The target was the bacterial transcription elongation factor GreA.

Target sequence: MEYLSAEKRKELEKELEHLKKVRRKEVADALEFAKSLGDLSENAEYIQAREDQANTEERIAKLEEILKSAVVVSKHHSNMVEAGSTVVVQKKGSSEKQKFQIVGSEESDMSTGKISNSSPLGVALHGKKKGDTAVFKSPKGTVEYTIVDIE

Starting binder sequence: SVEEMARTIAEQAPVVERIEGLPKERRRFARLQQRYLKTGRAIYAELAYRALIDLFAELERRAQ

Predicted starting complex, target first:
Amino acid sequence: MEYLSAEKRKELEKELEHLKKVRRKEVADALEFAKSLGDLSENAEYIQAREDQANTEERIAKLEEILKSAVVVSKHHSNMVEAGSTVVVQKKGSSEKQKFQIVGSEESDMSTGKISNSSPLGVALHGKKKGDTAVFKSPKGTVEYTIVDIE
Amino acid sequence: SVEEMARTIAEQAPVVERIEGLPKERRRFARLQQRYLKTGRAIYAELAYRALIDLFAELERRAQ
Repeated sequence: MEYLSAEKRKELEKELEHLKKVRRKEVADALEFAKSLGDLSENAEYIQAREDQANTEERIAKLEEILKSAVVVSKHHSNMVEAGSTVVVQKKGSSEKQKFQIVGSEESDMSTGKISNSSPLGVALHGKKKGDTAVFKSPKGTVEYTIVDIE
Repeated sequence: SVEEMARTIAEQAPVVERIEGLPKERRRFARLQQRYLKTGRAIYAELAYRALIDLFAELERRAQ
């Protein structure tokens, strides 16, 4: 949530525009349709449409806040792990290496190795240099990584 | 996707019409599907799809 790529910012702006220009109007129409059926207290269509409205407005508010406050990051070439860095680590006691990219929470996706800069792992990696050790707590216990490379 | 939901709704509409019982649930689904067919608006496909899932869940519950 603190950092965005330029591409992700454009994606979120398109989502926000769609919600405001299309989705909000569709939800309003669904509310009017449900009201026309009468008996709002037992009207499943009305209850569902109210929930959809709340979700839509909540997402709009969240996107407006993200786009107002987020810092756009470019590609990163640094000797130190920071937002936008791609880092190669090795878990203590393992020969396997893993590659992580430090991103904002709106871009995180564990299946592609994109970790949030605000996650326990992201926080532990922040500010580290090649050769440093990062230690963080996971549900399965304390995990220790050595920084092998910062790309 | 909306397209997948719309396809499922269309495929299941004849099945819903043949169900004995659940008149409120069947009417809700039918209204939402007809609204989708009339307007083409994605929200009605979504609402009809949710109504369909709820209907079959209730049908399964009563069969137990």

All structures and binding outcomes described here were computational predictions, and none was measured.

The first trial introduced I43P into the starting design, which served as the template. Ile43, in the binder's third helix, lay against Glu26, Val27 and Ala30 of the target and made a backbone hydrogen bond to Glu26. The mutation was predicted to destabilize the complex, and the variant could not be placed reliably. Proline has no amide hydrogen to donate, which may have cost it that bond.

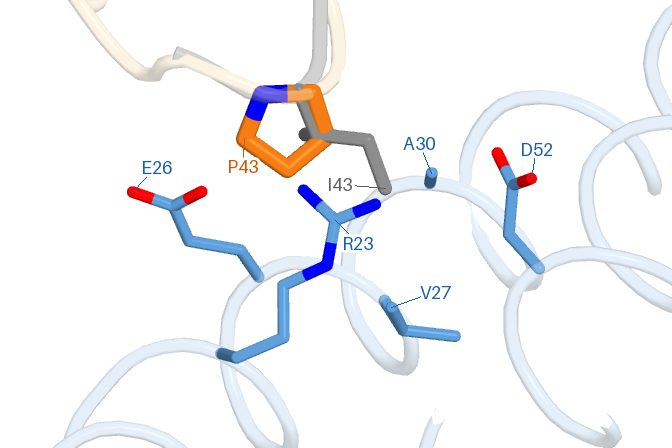
I43P overlaid on the template's pose near target Glu26, Val27 and Ala30, with the old side chain in gray, the new one in orange and target residues in blue. Only one of the repeated predictions is pictured each time, with dashes for its possible hydrogen bonds; the discussion ignores those that don't recur across predictions.

I43N replaced the same isoleucine with a small polar residue. Predicted binding was reduced, again without a dependable pose. Asparagine retains its backbone amide, so the result suggested that the side chain also mattered, probably as nonpolar cover for the target's Val27 and Ala30.

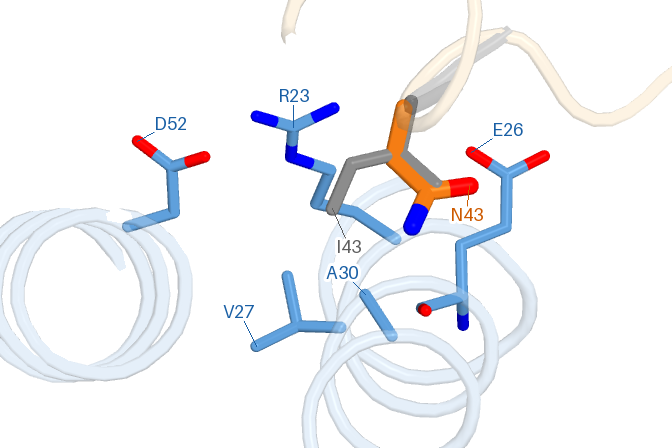
I43N overlaid on the template's pose beside target Glu26, Val27 and Ala30.

In the binder's second helix, R28V shortened an arginine that rested on the target's Ala44 and Glu45. This was predicted to diminish binding, and the variant's position was uncertain. Valine may have lacked both the reach and the positive charge that suited the area around Glu45.

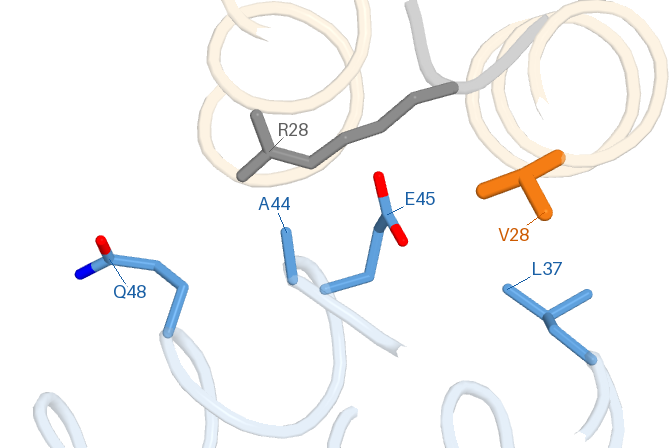
R28V with target Leu37, Ala44, Glu45 and Gln48.

Further along that helix, R35F altered a residue that formed a salt bridge with the target's Asp29 and leaned on Phe33. The complex was predicted to be less stable, and no reliable arrangement emerged. Any aromatic contact with Phe33 apparently could not make up for the missing charge pair.

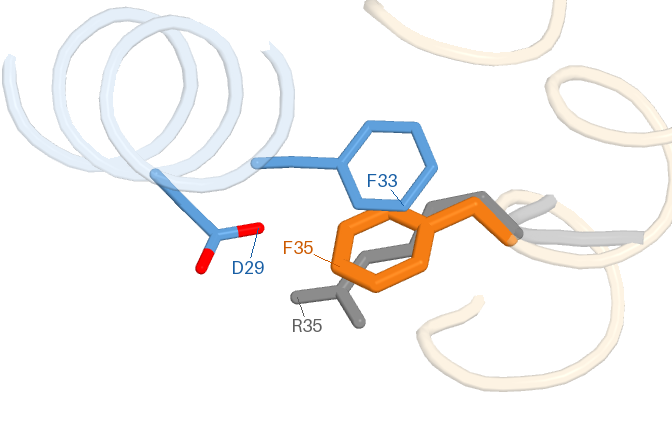
R35F overlaid on the template's pose beside target Asp29 and Phe33.

A42L enlarged an alanine at the start of the third helix that only grazed the target's Glu26. Predicted binding was essentially unchanged, although the variant's pose was uncertain. Extra nonpolar bulk seemed to offer little here, and the template was retained.

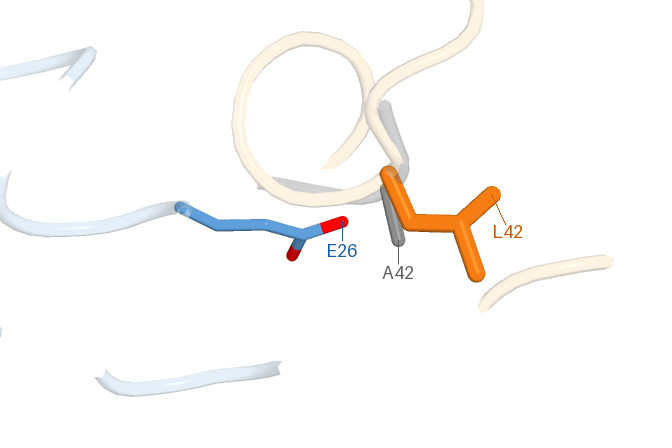
A42L beside target Glu26.

R41F changed the loop between the binder's second and third helices, where Arg41 lay against the target's Glu26 and Asp29 and formed a salt bridge with the latter. The mutation was predicted to boost binding greatly, and the variant became the template. Phe41 touched the same residues without the salt bridge. Its flat ring may have covered their aliphatic portions better than a flexible arginine did, though the contacts alone did not explain so large a gain.

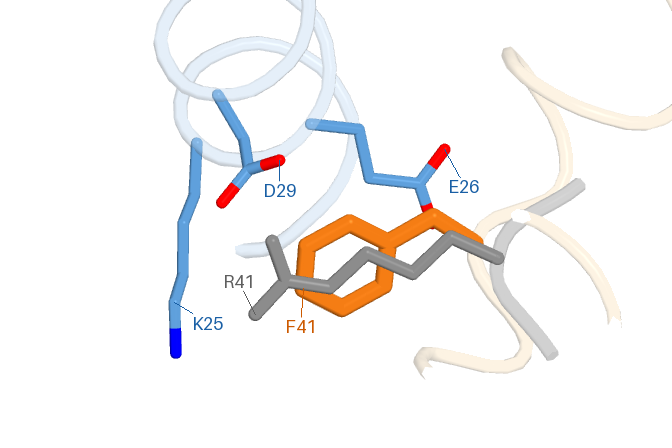
R41F with target Lys25, Glu26 and Asp29.

Y44K was then tested in the third helix. Tyr44 sat against the target's Asp29, Ala30 and Phe33, with hydrogen bonds to Asp29 and to the backbone of Asp29 and Ala30. Predicted binding was sharply reduced, and the variant had no trustworthy pose. Lysine could in principle pair with Asp29, but probably could not replace a broad ring bearing a well-placed hydroxyl.

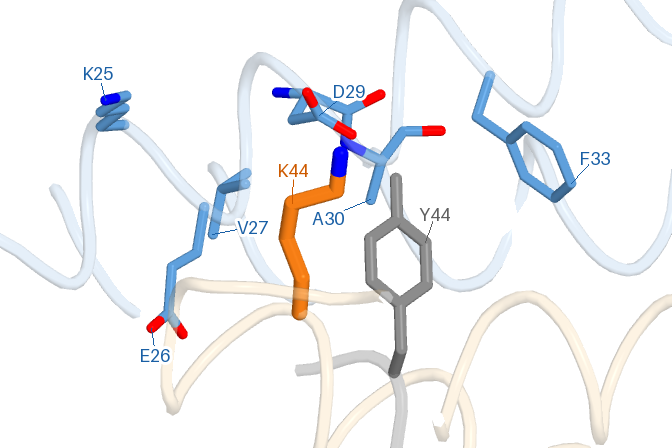
Y44K overlaid on the template's pose near target Asp29, Ala30 and Phe33.

A42E put an acidic side chain on binder residue 42, whose backbone was by then hydrogen-bonded to the target's Glu26. The mutation was predicted to stabilize the complex and joined R41F in the template. Glu42 kept that bond and added no contact, so the interface offered no clear explanation. Glutamate is often favorable at the amino end of a helix and may have steadied the binder itself.

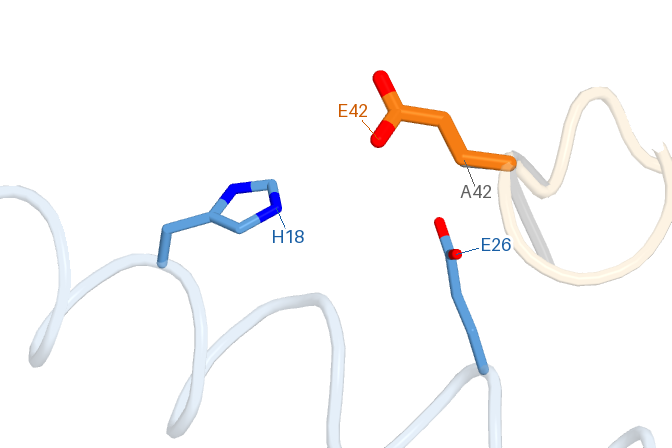
A42E with target His18 and Glu26.

E46K reversed a charge in the third helix, where Glu46 formed a salt bridge with the target's Arg23 while lying near the similarly charged Asp52. The mutation was predicted to destabilize the complex severely. Lys46 now placed a positive charge near Arg23. Binder Ile43 gained contact with Ala49 but lost its contact with Arg23 and its hydrogen bond to Glu26, and binder Arg31 lost its salt bridge with Glu45. Exchanging attraction for repulsion seemed to have shifted the wider interface.

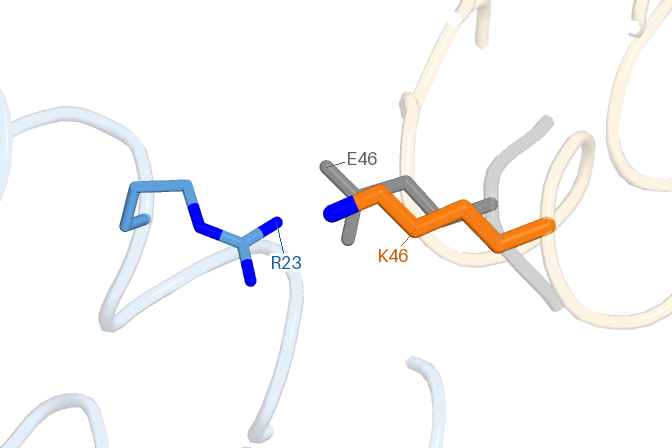
E46K beside target Arg23.

Y44N substituted a short amide for the tyrosine that contacted the target's Asp29, Ala30 and Phe33. Predicted binding fell steeply, and the pose was unresolved. Although asparagine can form hydrogen bonds, it was probably too short to reach the same partners or cover the same surface.

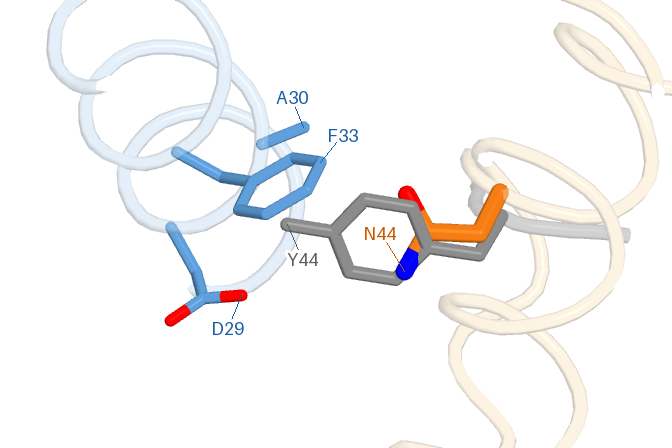
Y44N with target Asp29, Ala30 and Phe33.

With E46F, the glutamate paired with the target's Arg23 gave way to an uncharged ring. This was predicted to diminish binding markedly. Phe46 only brushed Gln48 and Asp52, and binder Arg50 lost contact with Gln48. Since both a neutral and a positive replacement fared poorly, the salt bridge itself appeared important, outweighing any repulsion from Asp52.

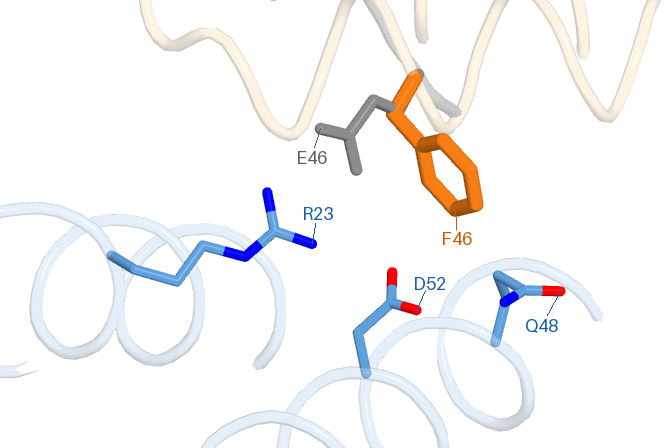
E46F with target Arg23, Gln48 and Asp52.

R35E reversed the charge of the arginine that paired with the target's Asp29 and touched Phe33. Predicted binding was reduced. Glu35 still reached Phe33 but brought a negative charge close to Asp29, and binder Tyr44 no longer packed against that aspartate. Together with R35F, this pointed to a preference for positive charge at position 35.

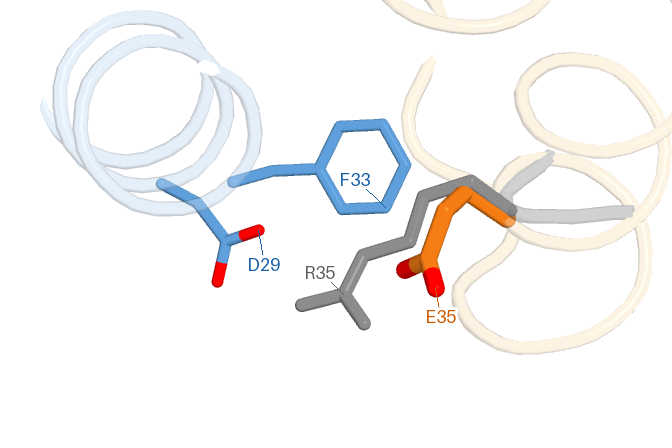
R35E with target Asp29 and Phe33.

R28A truncated the binder arginine that, in this template, rested on the target's Glu45. The complex was predicted to be destabilized. Ala28 made only marginal contact with Glu45, supporting the inference from R28V that a short, neutral side chain served this position poorly.

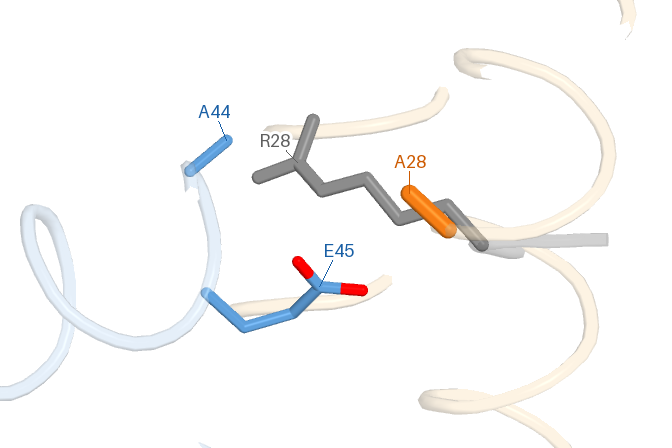
R28A with target Ala44 and Glu45.

E42P placed proline at the binder position whose backbone was hydrogen-bonded to the target's Glu26. Predicted binding was greatly reduced. Pro42 still touched Glu26, but the hydrogen bond disappeared, as did the one from neighboring Ile43. Alanine, leucine and glutamate had all been tolerated here, so the likely cause was proline's lack of an amide hydrogen at a helix end that engaged Glu26.

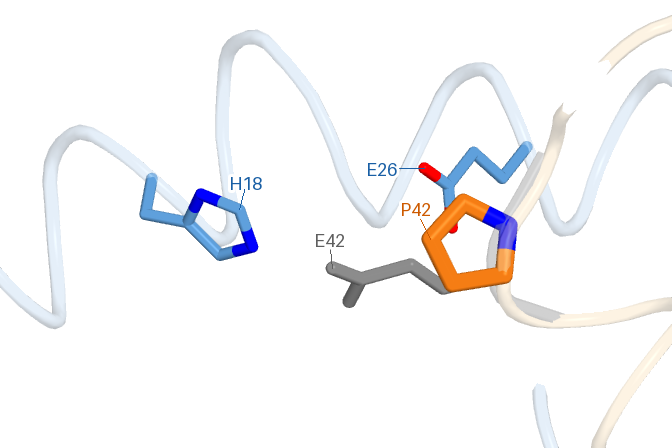
E42P with target His18 and Glu26.

R31Y targeted a second-helix arginine that lay on the target's Leu37 and formed a salt bridge with Glu45. The mutation was predicted to destabilize the complex substantially, and the variant could not be positioned with confidence. Tyrosine might cover a leucine, but it offered no positive charge for Glu45, which probably accounted for much of the loss.

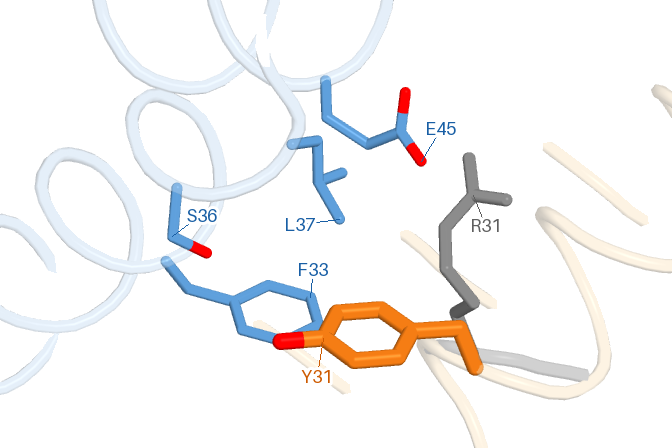
R31Y overlaid on the template's pose near target Phe33, Leu37 and Glu45.

Y44M offered a flexible nonpolar chain in place of the tyrosine bound to the target's Asp29, Ala30 and Phe33. It was predicted to diminish binding strongly. Met44 still lay against Ala30 and Phe33 but made none of the tyrosine's hydrogen bonds. The salt bridge from binder Arg31 to Glu45 and the hydrogen bond from binder Ile43 to Glu26 were also lost. Nonpolar contact alone thus seemed insufficient here.

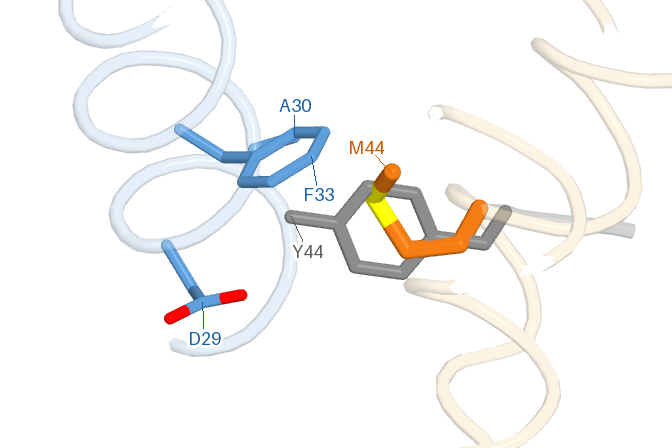
Y44M with target Asp29, Ala30 and Phe33.

L47M exchanged a third-helix leucine, which touched the target's Gln48, for an unbranched residue of similar size. Predicted binding was improved, and the mutation was carried forward with R41F and A42E. Met47 reached Glu45 as well as Gln48, and binder Arg28 gained a hydrogen bond to Gln48. The longer, more pliable chain probably fitted more closely along this target helix.

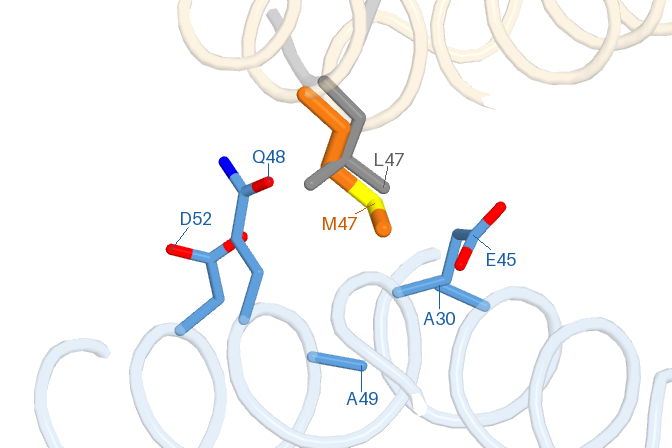
L47M with target Glu45, Gln48, Ala49 and Asp52.

Y44K was tried again on the updated template, removing the tyrosine that had engaged the target's Asp29, Ala30 and Phe33. Once more, predicted binding dropped sharply and no credible pose was found. The addition of Glu42 and Met47 had apparently not relieved the dependence on Tyr44.

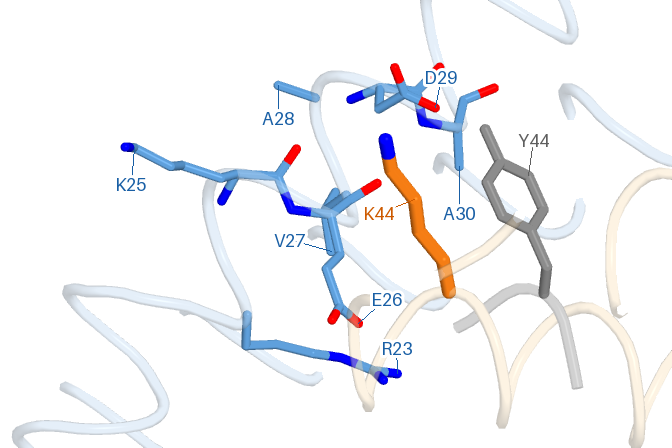
Y44K overlaid on the template's pose near target Glu26, Asp29 and Ala30.

I43M made a conservative change to the binder isoleucine, which now contacted the target's Arg23, Glu26, Val27, Ala30 and Asp52 and retained its backbone bond to Glu26. The mutation was predicted to destabilize the complex. Met43 preserved all of these interactions and also reached Ala49, so the contacts did not explain the decline. The stiffer, branched isoleucine may simply have fitted the site better.

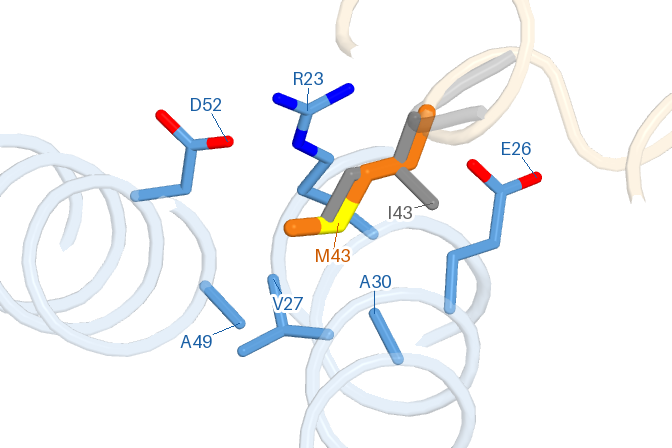
I43M with target Arg23, Glu26, Val27, Ala30, Ala49 and Asp52.

The best design overall carried R41F, A42E and L47M. Its interface was modelled with confidence, and its predicted binding was greatly improved over that of the starting design.

Final binder sequence: SVEEMARTIAEQAPVVERIEGLPKERRRFARLQQRYLKTGFEIYAEMAYRALIDLFAELERRAQ

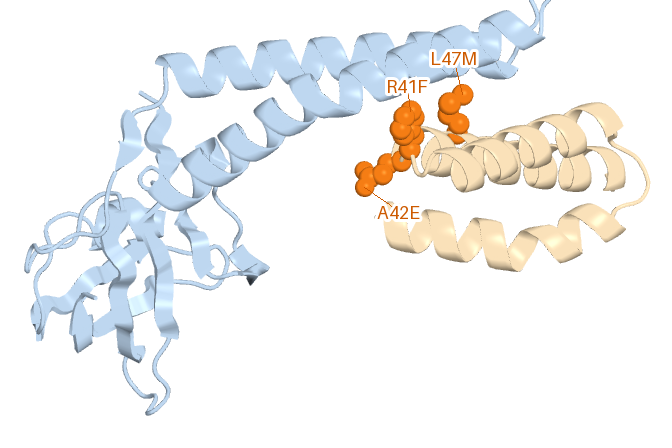
The final complex, with the target in pale blue, the binder in pale orange and the side chains that differ from the starting design as orange spheres.

Taken together, the predictions favored a binder with a closely fitted core surrounded by complementary charges. At the center, they favored a branched, nonpolar Ile43 over the target's Val27 and Ala30, and Tyr44, which combined packing against Ala30 and Phe33 with hydrogen bonds to Asp29 and the nearby backbone. Free backbone amides at binder positions 42 and 43 appeared to suit the target's Glu26, with glutamate the preferred side chain at 42. An aromatic residue at 41 was favored over Glu26 and Asp29, as was a flexible methionine at 47 against Glu45 and Gln48.

Around this core, the predictions favored binder Arg31 opposite the target's Glu45, Arg35 opposite Asp29, Glu46 opposite Arg23, and a long Arg28 reaching Ala44, Glu45 and Gln48. Binder Leu32 and Arg50 also touched the target but were not varied. The predictions disfavored proline at 42 or 43, every tested replacement of Ile43 or Tyr44, shortening Arg28, and removing or reversing the charges at 31, 35 and 46. Position 41 was the exception among the salt bridges, since predicted binding rose when its arginine gave way to a ring.